Researcher: The target is a RAMA domain-containing protein from Bacteroidota: MAYEEIPDITLKMIINAGIIKSGTKVYSSPNNEIIGTLDKEGAITFEIANEMKTFPFPSGAGRAITKTSINGWKYWRILDNGIYNELSSYKTKYKQTESQR

The starting minibinder is: MSLLQKVLFYFEKEDYEMSGEYLKKYLKQFGEKGERVYKFIMANAGEIEPKEDLFDFMADAVYSILGEEEEKDFDKILSEYFEKYIN

This is the structural model for those sequences.
């Protein structure tokens, strides 16, 4: 089993490492109804209540939709090679990249 | 009240010193990874406005180290906190 994840990994760090490209679309669970756009700071922008809103953190972006607390690392997904991957999977990729250094 | 409920109680009052003290105790339960998350949160919290963004920052950081059972409890308590504010 893998050891515990690095607890201070952010979307900004993942984007800066080139693992996720700024401008990438993120899709809401479970049916990809809401589509947001990641910026270079890791913020997510999408339309809610007929207005484009920017949320600096994925869990806040998710809560704005669900009206409950929700894990944004699981709620938002990226479509890659026909597969919707949770943001959390890119933390794993980031850790693998760091361990190879 | 649980440790997490105390975090939210003092966070609501904007008593960030006391909220932070209980957050430290809560995160210590997860060992070294919890202590790292606490340091990360406290190192960056002072730069974050508004209060809702600060909350979401903390939540994202804590989610990164929770297992399935801890996440369920975390979600329940945080959702109860938000439900109180909506109504």
């Amino acid at each position: 089993m893998a050891y515990e994840e690095i607890p201070d990994i952010t979307l900004k760090m993942i984007i800066n490492a080139g693992i996720i490209k700024s401008g990438t679309k993120v899709y809401s669970s479970p049916n990809n109804e809401i589509i947001g756009t990641l910026d270079k700071e890791g913020a997510i922008t999408f339309e809610i209540a007929n207005e484009m809103k920017t949320f600096p953190f994925p869990s806040g972006a998710g809560r704005a939709i669900t009206k409950t607390s929700i894990n944004g690392w699981k709620y938002w997904r990226i479509l890659d090679n026909g597969i919707y991957n949770e943001l959390s999977s890119y933390k794993t990729k980031y850790k693998q990249t760091e361990s190879q250094r | 009240m649980s440790l997490l409920q105390k975090v939210l109680f003092y966070f609501e009052k904007e008593d960030y010193e006391m909220s932070g003290e209980y957050l430290k105790k809560y995160l210590k339960q997860f060992g070294e990874k919890g202590e790292r998350v606490y340091k990360f949160i406290m190192a960056n919290a002072g730069e974050i406005e508004p209060k809702e963004d600060l909350f979401d920052f903390m939540a994202d950081a804590v989610y990164s180290i929770l297992g399935e059972e801890e996440e369920k409890d975390f979600d329940k308590i945080l959702s109860e906190y938000f439900e109180k504010y909506i109504n």

Where do they meet?

Modeller: Binder helix 3 lies against the target loop carrying Pro7, Asp8 and Thr10. Helices 4 and 5 cover the target's stretch from Pro56 to Lys74, which mixes aromatic, polar and positively charged side chains. Nothing here has been assayed, and all structures and effects on binding are model predictions.

Researcher: What do the binder mutations A61V and S64V in helix 4 do, with E71Y in helix 5?

Modeller: They are predicted to weaken binding greatly. Binder Glu71 originally hydrogen-bonds to target Asn71 and pairs with target Lys74, while binder Ala61 and Ser64 only graze the surface. All three replacements are bulkier, so crowding is possible, but the candidate cannot be placed reliably enough to tell.

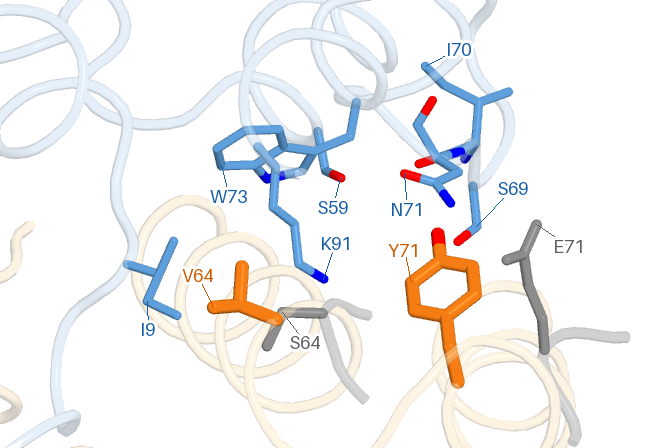
E71Y and S64V are shown with old side chains gray, new ones orange and target residues blue, including Asn71, Trp73 and Lys91. Only one of the repeated predictions is pictured each time, with dashes for its possible hydrogen bonds; the discussion ignores those that don't recur across predictions.

Researcher: And F40M, F57N and D75G, in helices 3, 4 and 5?

Modeller: That candidate is far inferior by the score, and its docking is uncertain. It gives up binder Phe40, which rests on target Asp8 and Thr10, and binder Phe57, which meets the target's own Phe57. Losing aromatic packing may hurt, as may a helix-loosening glycine.

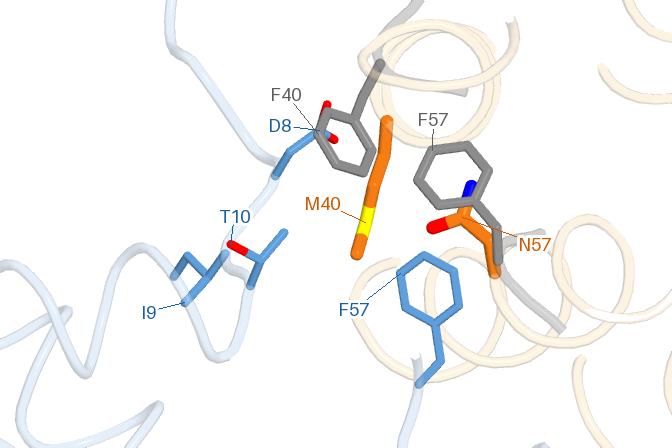
F40M and F57N appear beside target Asp8, Ile9, Thr10 and Phe57.

Researcher: What if F40M comes with F55P and E71K?

Modeller: Binding is predicted to weaken. Binder Met40 keeps the old contacts, but Lys71 loses those to target Asn71 and Lys74, and Tyr63 leaves target Ser59. Either the charge reversal or a proline within helix 4 could contribute.

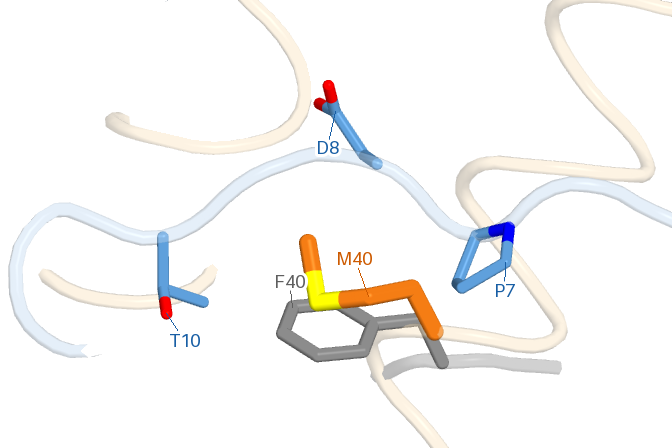
F40M is shown with target Pro7, Asp8 and Thr10.

Researcher: How about I86M, at the end of helix 5?

Modeller: It is superior by the score and becomes the running best. Neither side chain holds a lasting contact with the target here, so the contacts don't explain the gain.

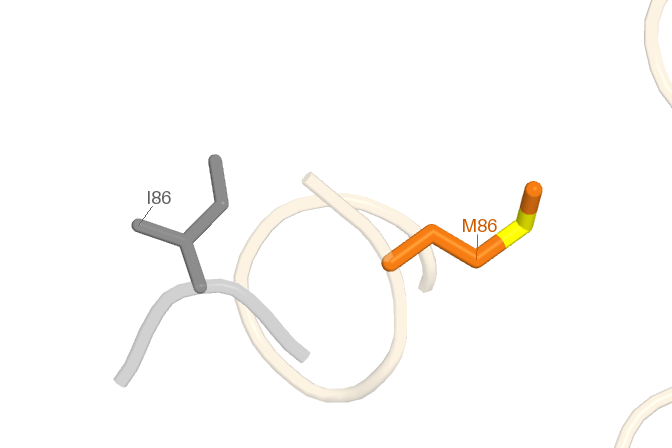
I86M is shown with the old binder laid onto the new pose and no target residue near enough to draw.

Researcher: What does D53Y do in helix 4?

Modeller: This mutation is predicted to weaken binding. Both side chains lie against target Pro56. Elsewhere, binder Ser64 gains a hydrogen bond to target Lys91, but binder Glu52 loses a salt bridge to target Arg63, and binder Ser79 its bond to the backbone of target Ser69. Those losses may outweigh the gains.

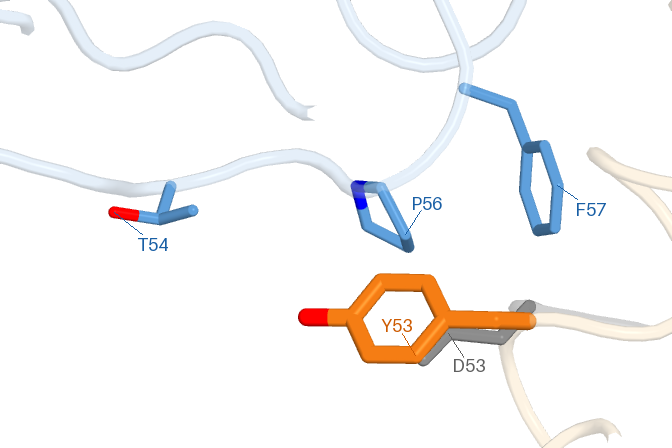
D53Y appears with target Thr54, Pro56 and Phe57.

Researcher: And D75A with F82I, both in helix 5?

Modeller: By the score, the pair is far inferior. In the running best, binder Phe82 leans on target Arg63, while binder Asp75 skims the loop around target Ser69. No dependable arrangement emerges for the candidate, leaving the cause open.

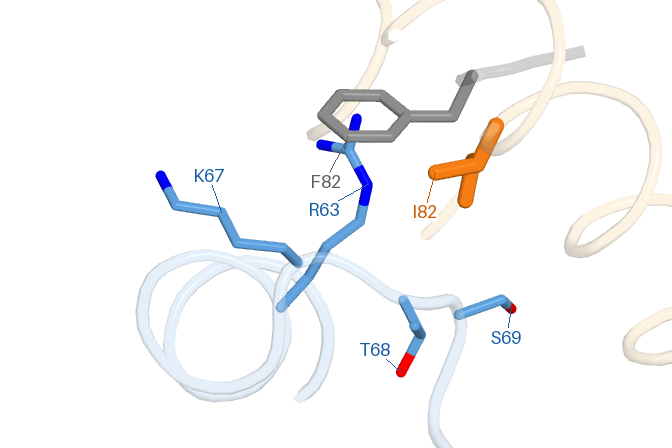
F82I is shown among target Arg63, Lys67, Thr68 and Ser69.

Researcher: What about V37A in helix 3 with G67N in a loop?

Modeller: They are predicted to strengthen binding, and both are carried forward. Binder Ala37 settles against target Pro7, which Val37 does not steadily touch in the I86M design. Binder Ser64 also reaches that proline and bonds to target Lys91. A smaller side chain may allow a closer fit, though binder Asn67 could contribute without a stable contact of its own.

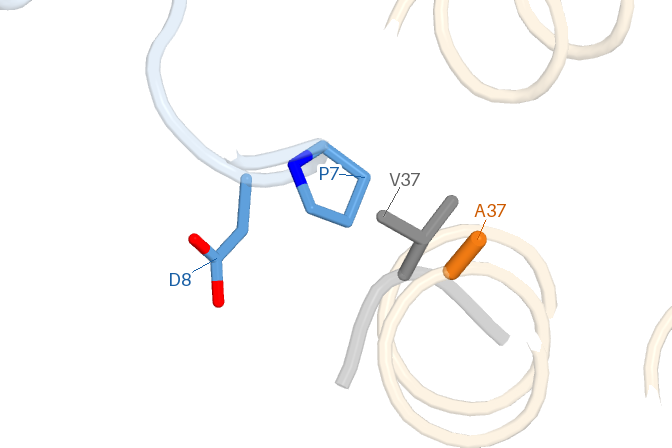
V37A appears next to target Pro7 and Asp8.

Researcher: How do D53N, I65M and E71K fare?

Modeller: They are predicted to weaken binding sharply. Binder positions 53 and 65 still meet target Pro56 and Pro7, respectively, but Lys71 forfeits glutamate's hydrogen bond and salt bridge. Binder Tyr63 and Ser79 also lose their bonds to the target backbone. Repulsion from target Lys74 could be unsettling this region.

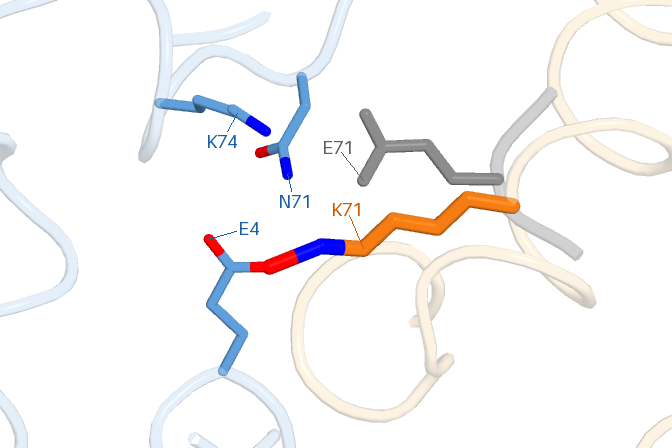
E71K is shown with target Glu4, Asn71 and Lys74.

Researcher: And R36F in helix 3?

Modeller: It is inferior by the score. Binder Arg36 lies on target Pro7 and forms a salt bridge with target Asp8. Phenylalanine touches both but cannot pair with a charge, which apparently matters more than removing a positive charge near target Lys95.

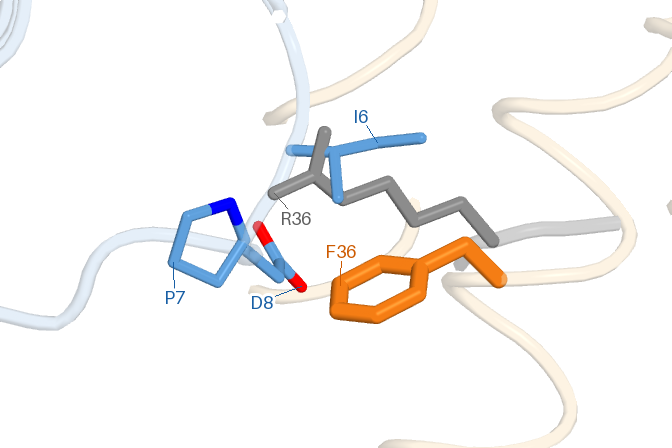
R36F appears beside target Ile6, Pro7 and Asp8.

Researcher: What happens with S64H in helix 4?

Modeller: Binding is predicted to weaken. Histidine keeps serine's contacts with target Pro7 and Lys91, adds packing against target Ile6 and Trp73, and bonds to the backbone of target Ile9. The contacts alone don't explain the decline, though burying a larger polar group may be costly.

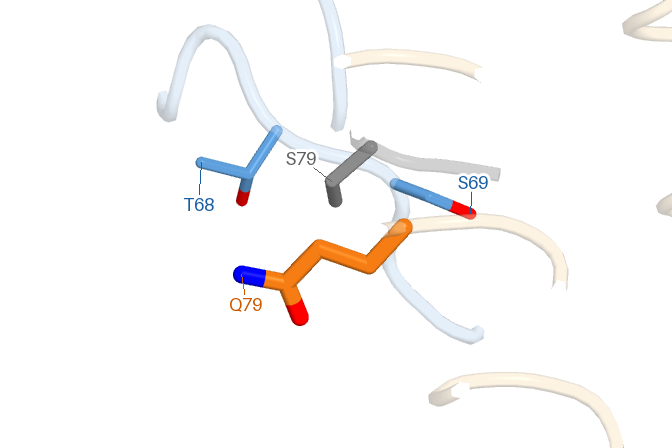
S64H is shown among target Ile6, Pro7, Ile9, Trp73 and Lys91.

Researcher: What about D75A alone?

Modeller: It is predicted to strengthen binding and joins the running best. Like the aspartate, binder Ala75 only brushes target Ser69, but binder Ser79 now meets target Thr68, and binder Phe82 meets target Lys67. Alanine favors helices and carries no charge, which may help helix 5 sit against this loop.

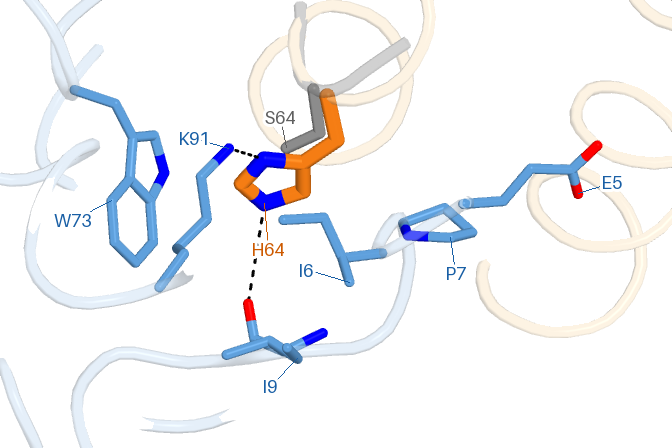
D75A appears with target Ser69 and Ile70.

Researcher: And E12N in helix 1, together with D53Y and F82I?

Modeller: This candidate is superior by the score, so all three stay. Binder Tyr53 spans target Pro56 and Phe57, while binder Ile82 keeps target Arg63 and trades Lys67 for Thr68 and Ser69. Binder Glu52 and Met86 also engage that arginine, though Tyr63 loses its bond to target Ile70. Binder position 12 has no persistent contact either way. D53Y and F82I each appear in an earlier inferior candidate, so their effects seem to depend on the surrounding sequence.

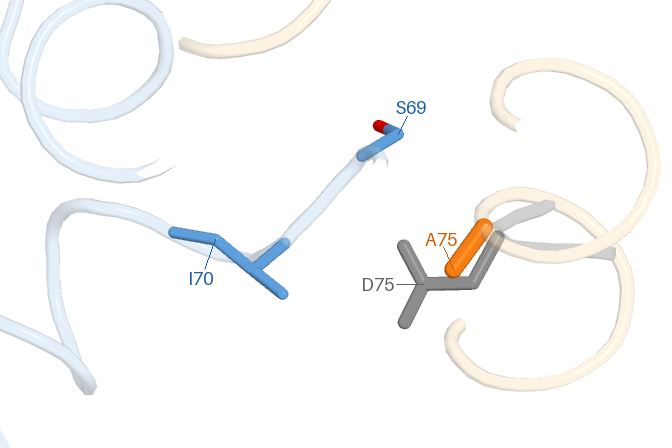
Correspondingly, D75A is shown beside target Ser69 and Ile70.



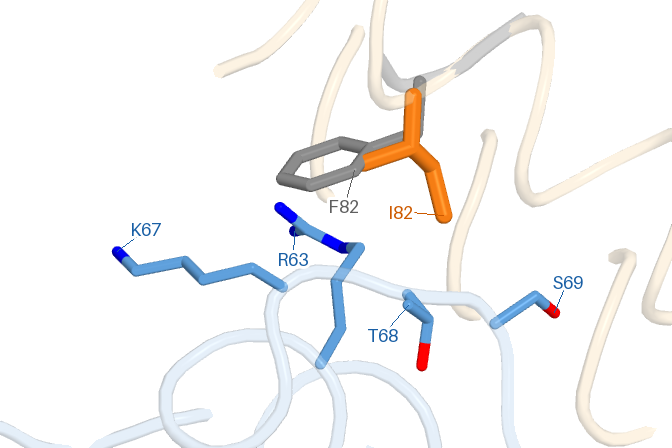
F82I is shown with target Arg63, Lys67, Thr68 and Ser69.

Researcher: What does A61I do in helix 4?

Modeller: Predicted binding is essentially unchanged, and alanine stays. Either side chain only grazes target Pro7, so the extra bulk seems to find no use.

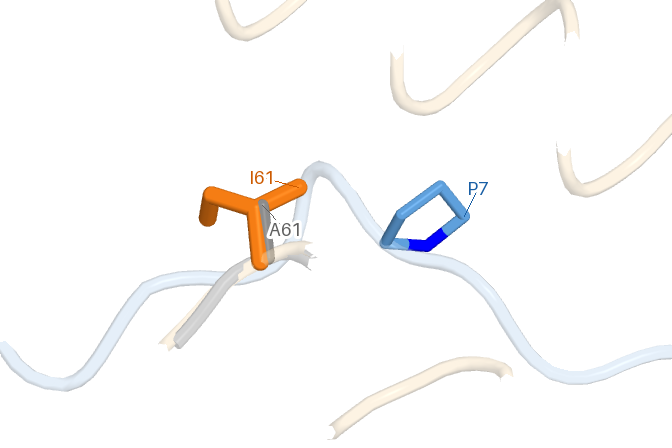
A61I appears near target Pro7.

Researcher: And E71V in helix 5?

Modeller: It is about level by the score, so glutamate stays. Valine gives up the hydrogen bond to target Asn71 and the salt bridge to target Lys74, suggesting that they are dispensable here. The earlier declines with lysine or tyrosine may reflect those particular side chains or their companion mutations.

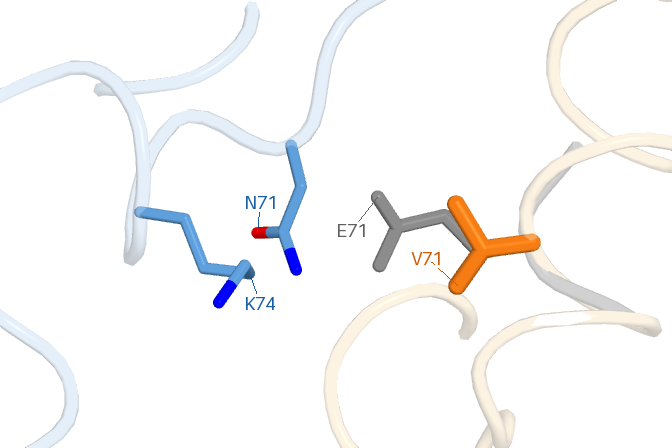
E71V is shown with target Asn71 and Lys74.

Researcher: How about F40Y with I82A?

Modeller: The pair is predicted to weaken binding. Binder Tyr40 retains target Pro7 and Thr10 but loses Asp8. Binder Ala82 scarcely reaches target Arg63 and leaves Thr68 and Ser69. The binder also loses Ser64's hydrogen bond and Met86's packing. A looser fit is plausible, but neither mutation is isolated.

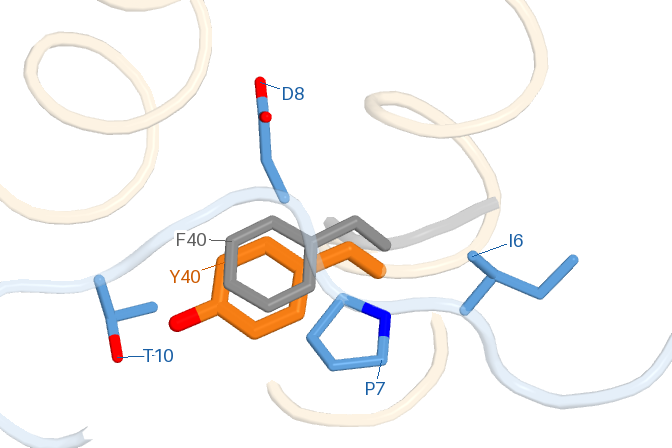
F40Y appears beside target Ile6, Pro7, Asp8 and Thr10.

Researcher: Which design is best overall?

Modeller: The one carrying E12N, V37A, D53Y, G67N, D75A, F82I and I86M is far superior to the start by the score, with a confidently predicted interface: MSLLQKVLFYFNKEDYEMSGEYLKKYLKQFGEKGERAYKFIMANAGEIEPKEYLFDFMADAVYSILNEEEEKDFAKILSEYIEKYMN

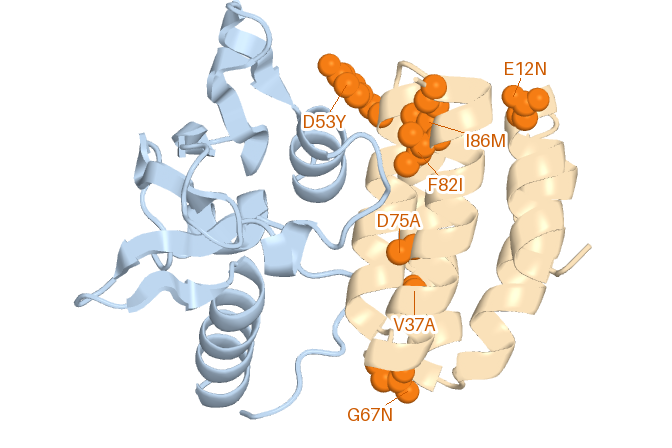
The whole complex shows the target in pale blue and the binder in pale orange, with side chains that differ from the start as orange spheres.

Researcher: What does this target want from a binder?

Modeller: Around target Pro7 and Asp8, the predictions favor a binder with positive Arg36, aromatic Phe40 and small residues at 37 and 64. Binder Ile48, Tyr53 and Phe57 supply hydrophobic surface for target Phe57. Target Arg63 takes salt bridges from binder Glu52 and Asp56, and packing from Ile82 and Met86.

Binder Asp60 hydrogen-bonds to target Ser59, and binder Tyr63 and Ser79 to target Ser69, although no candidate tests these individually. Nearby, alanine is favored over aspartate at binder position 75.

The predictions argue against phenylalanine at binder position 36 and histidine at 64. Less directly, since these come with other mutations, they disfavor lysine at 71, proline or glycine within the contacting helices, and stripping hydrophobic bulk from 57 or 82. Added contacts alone do not ensure stronger predicted binding.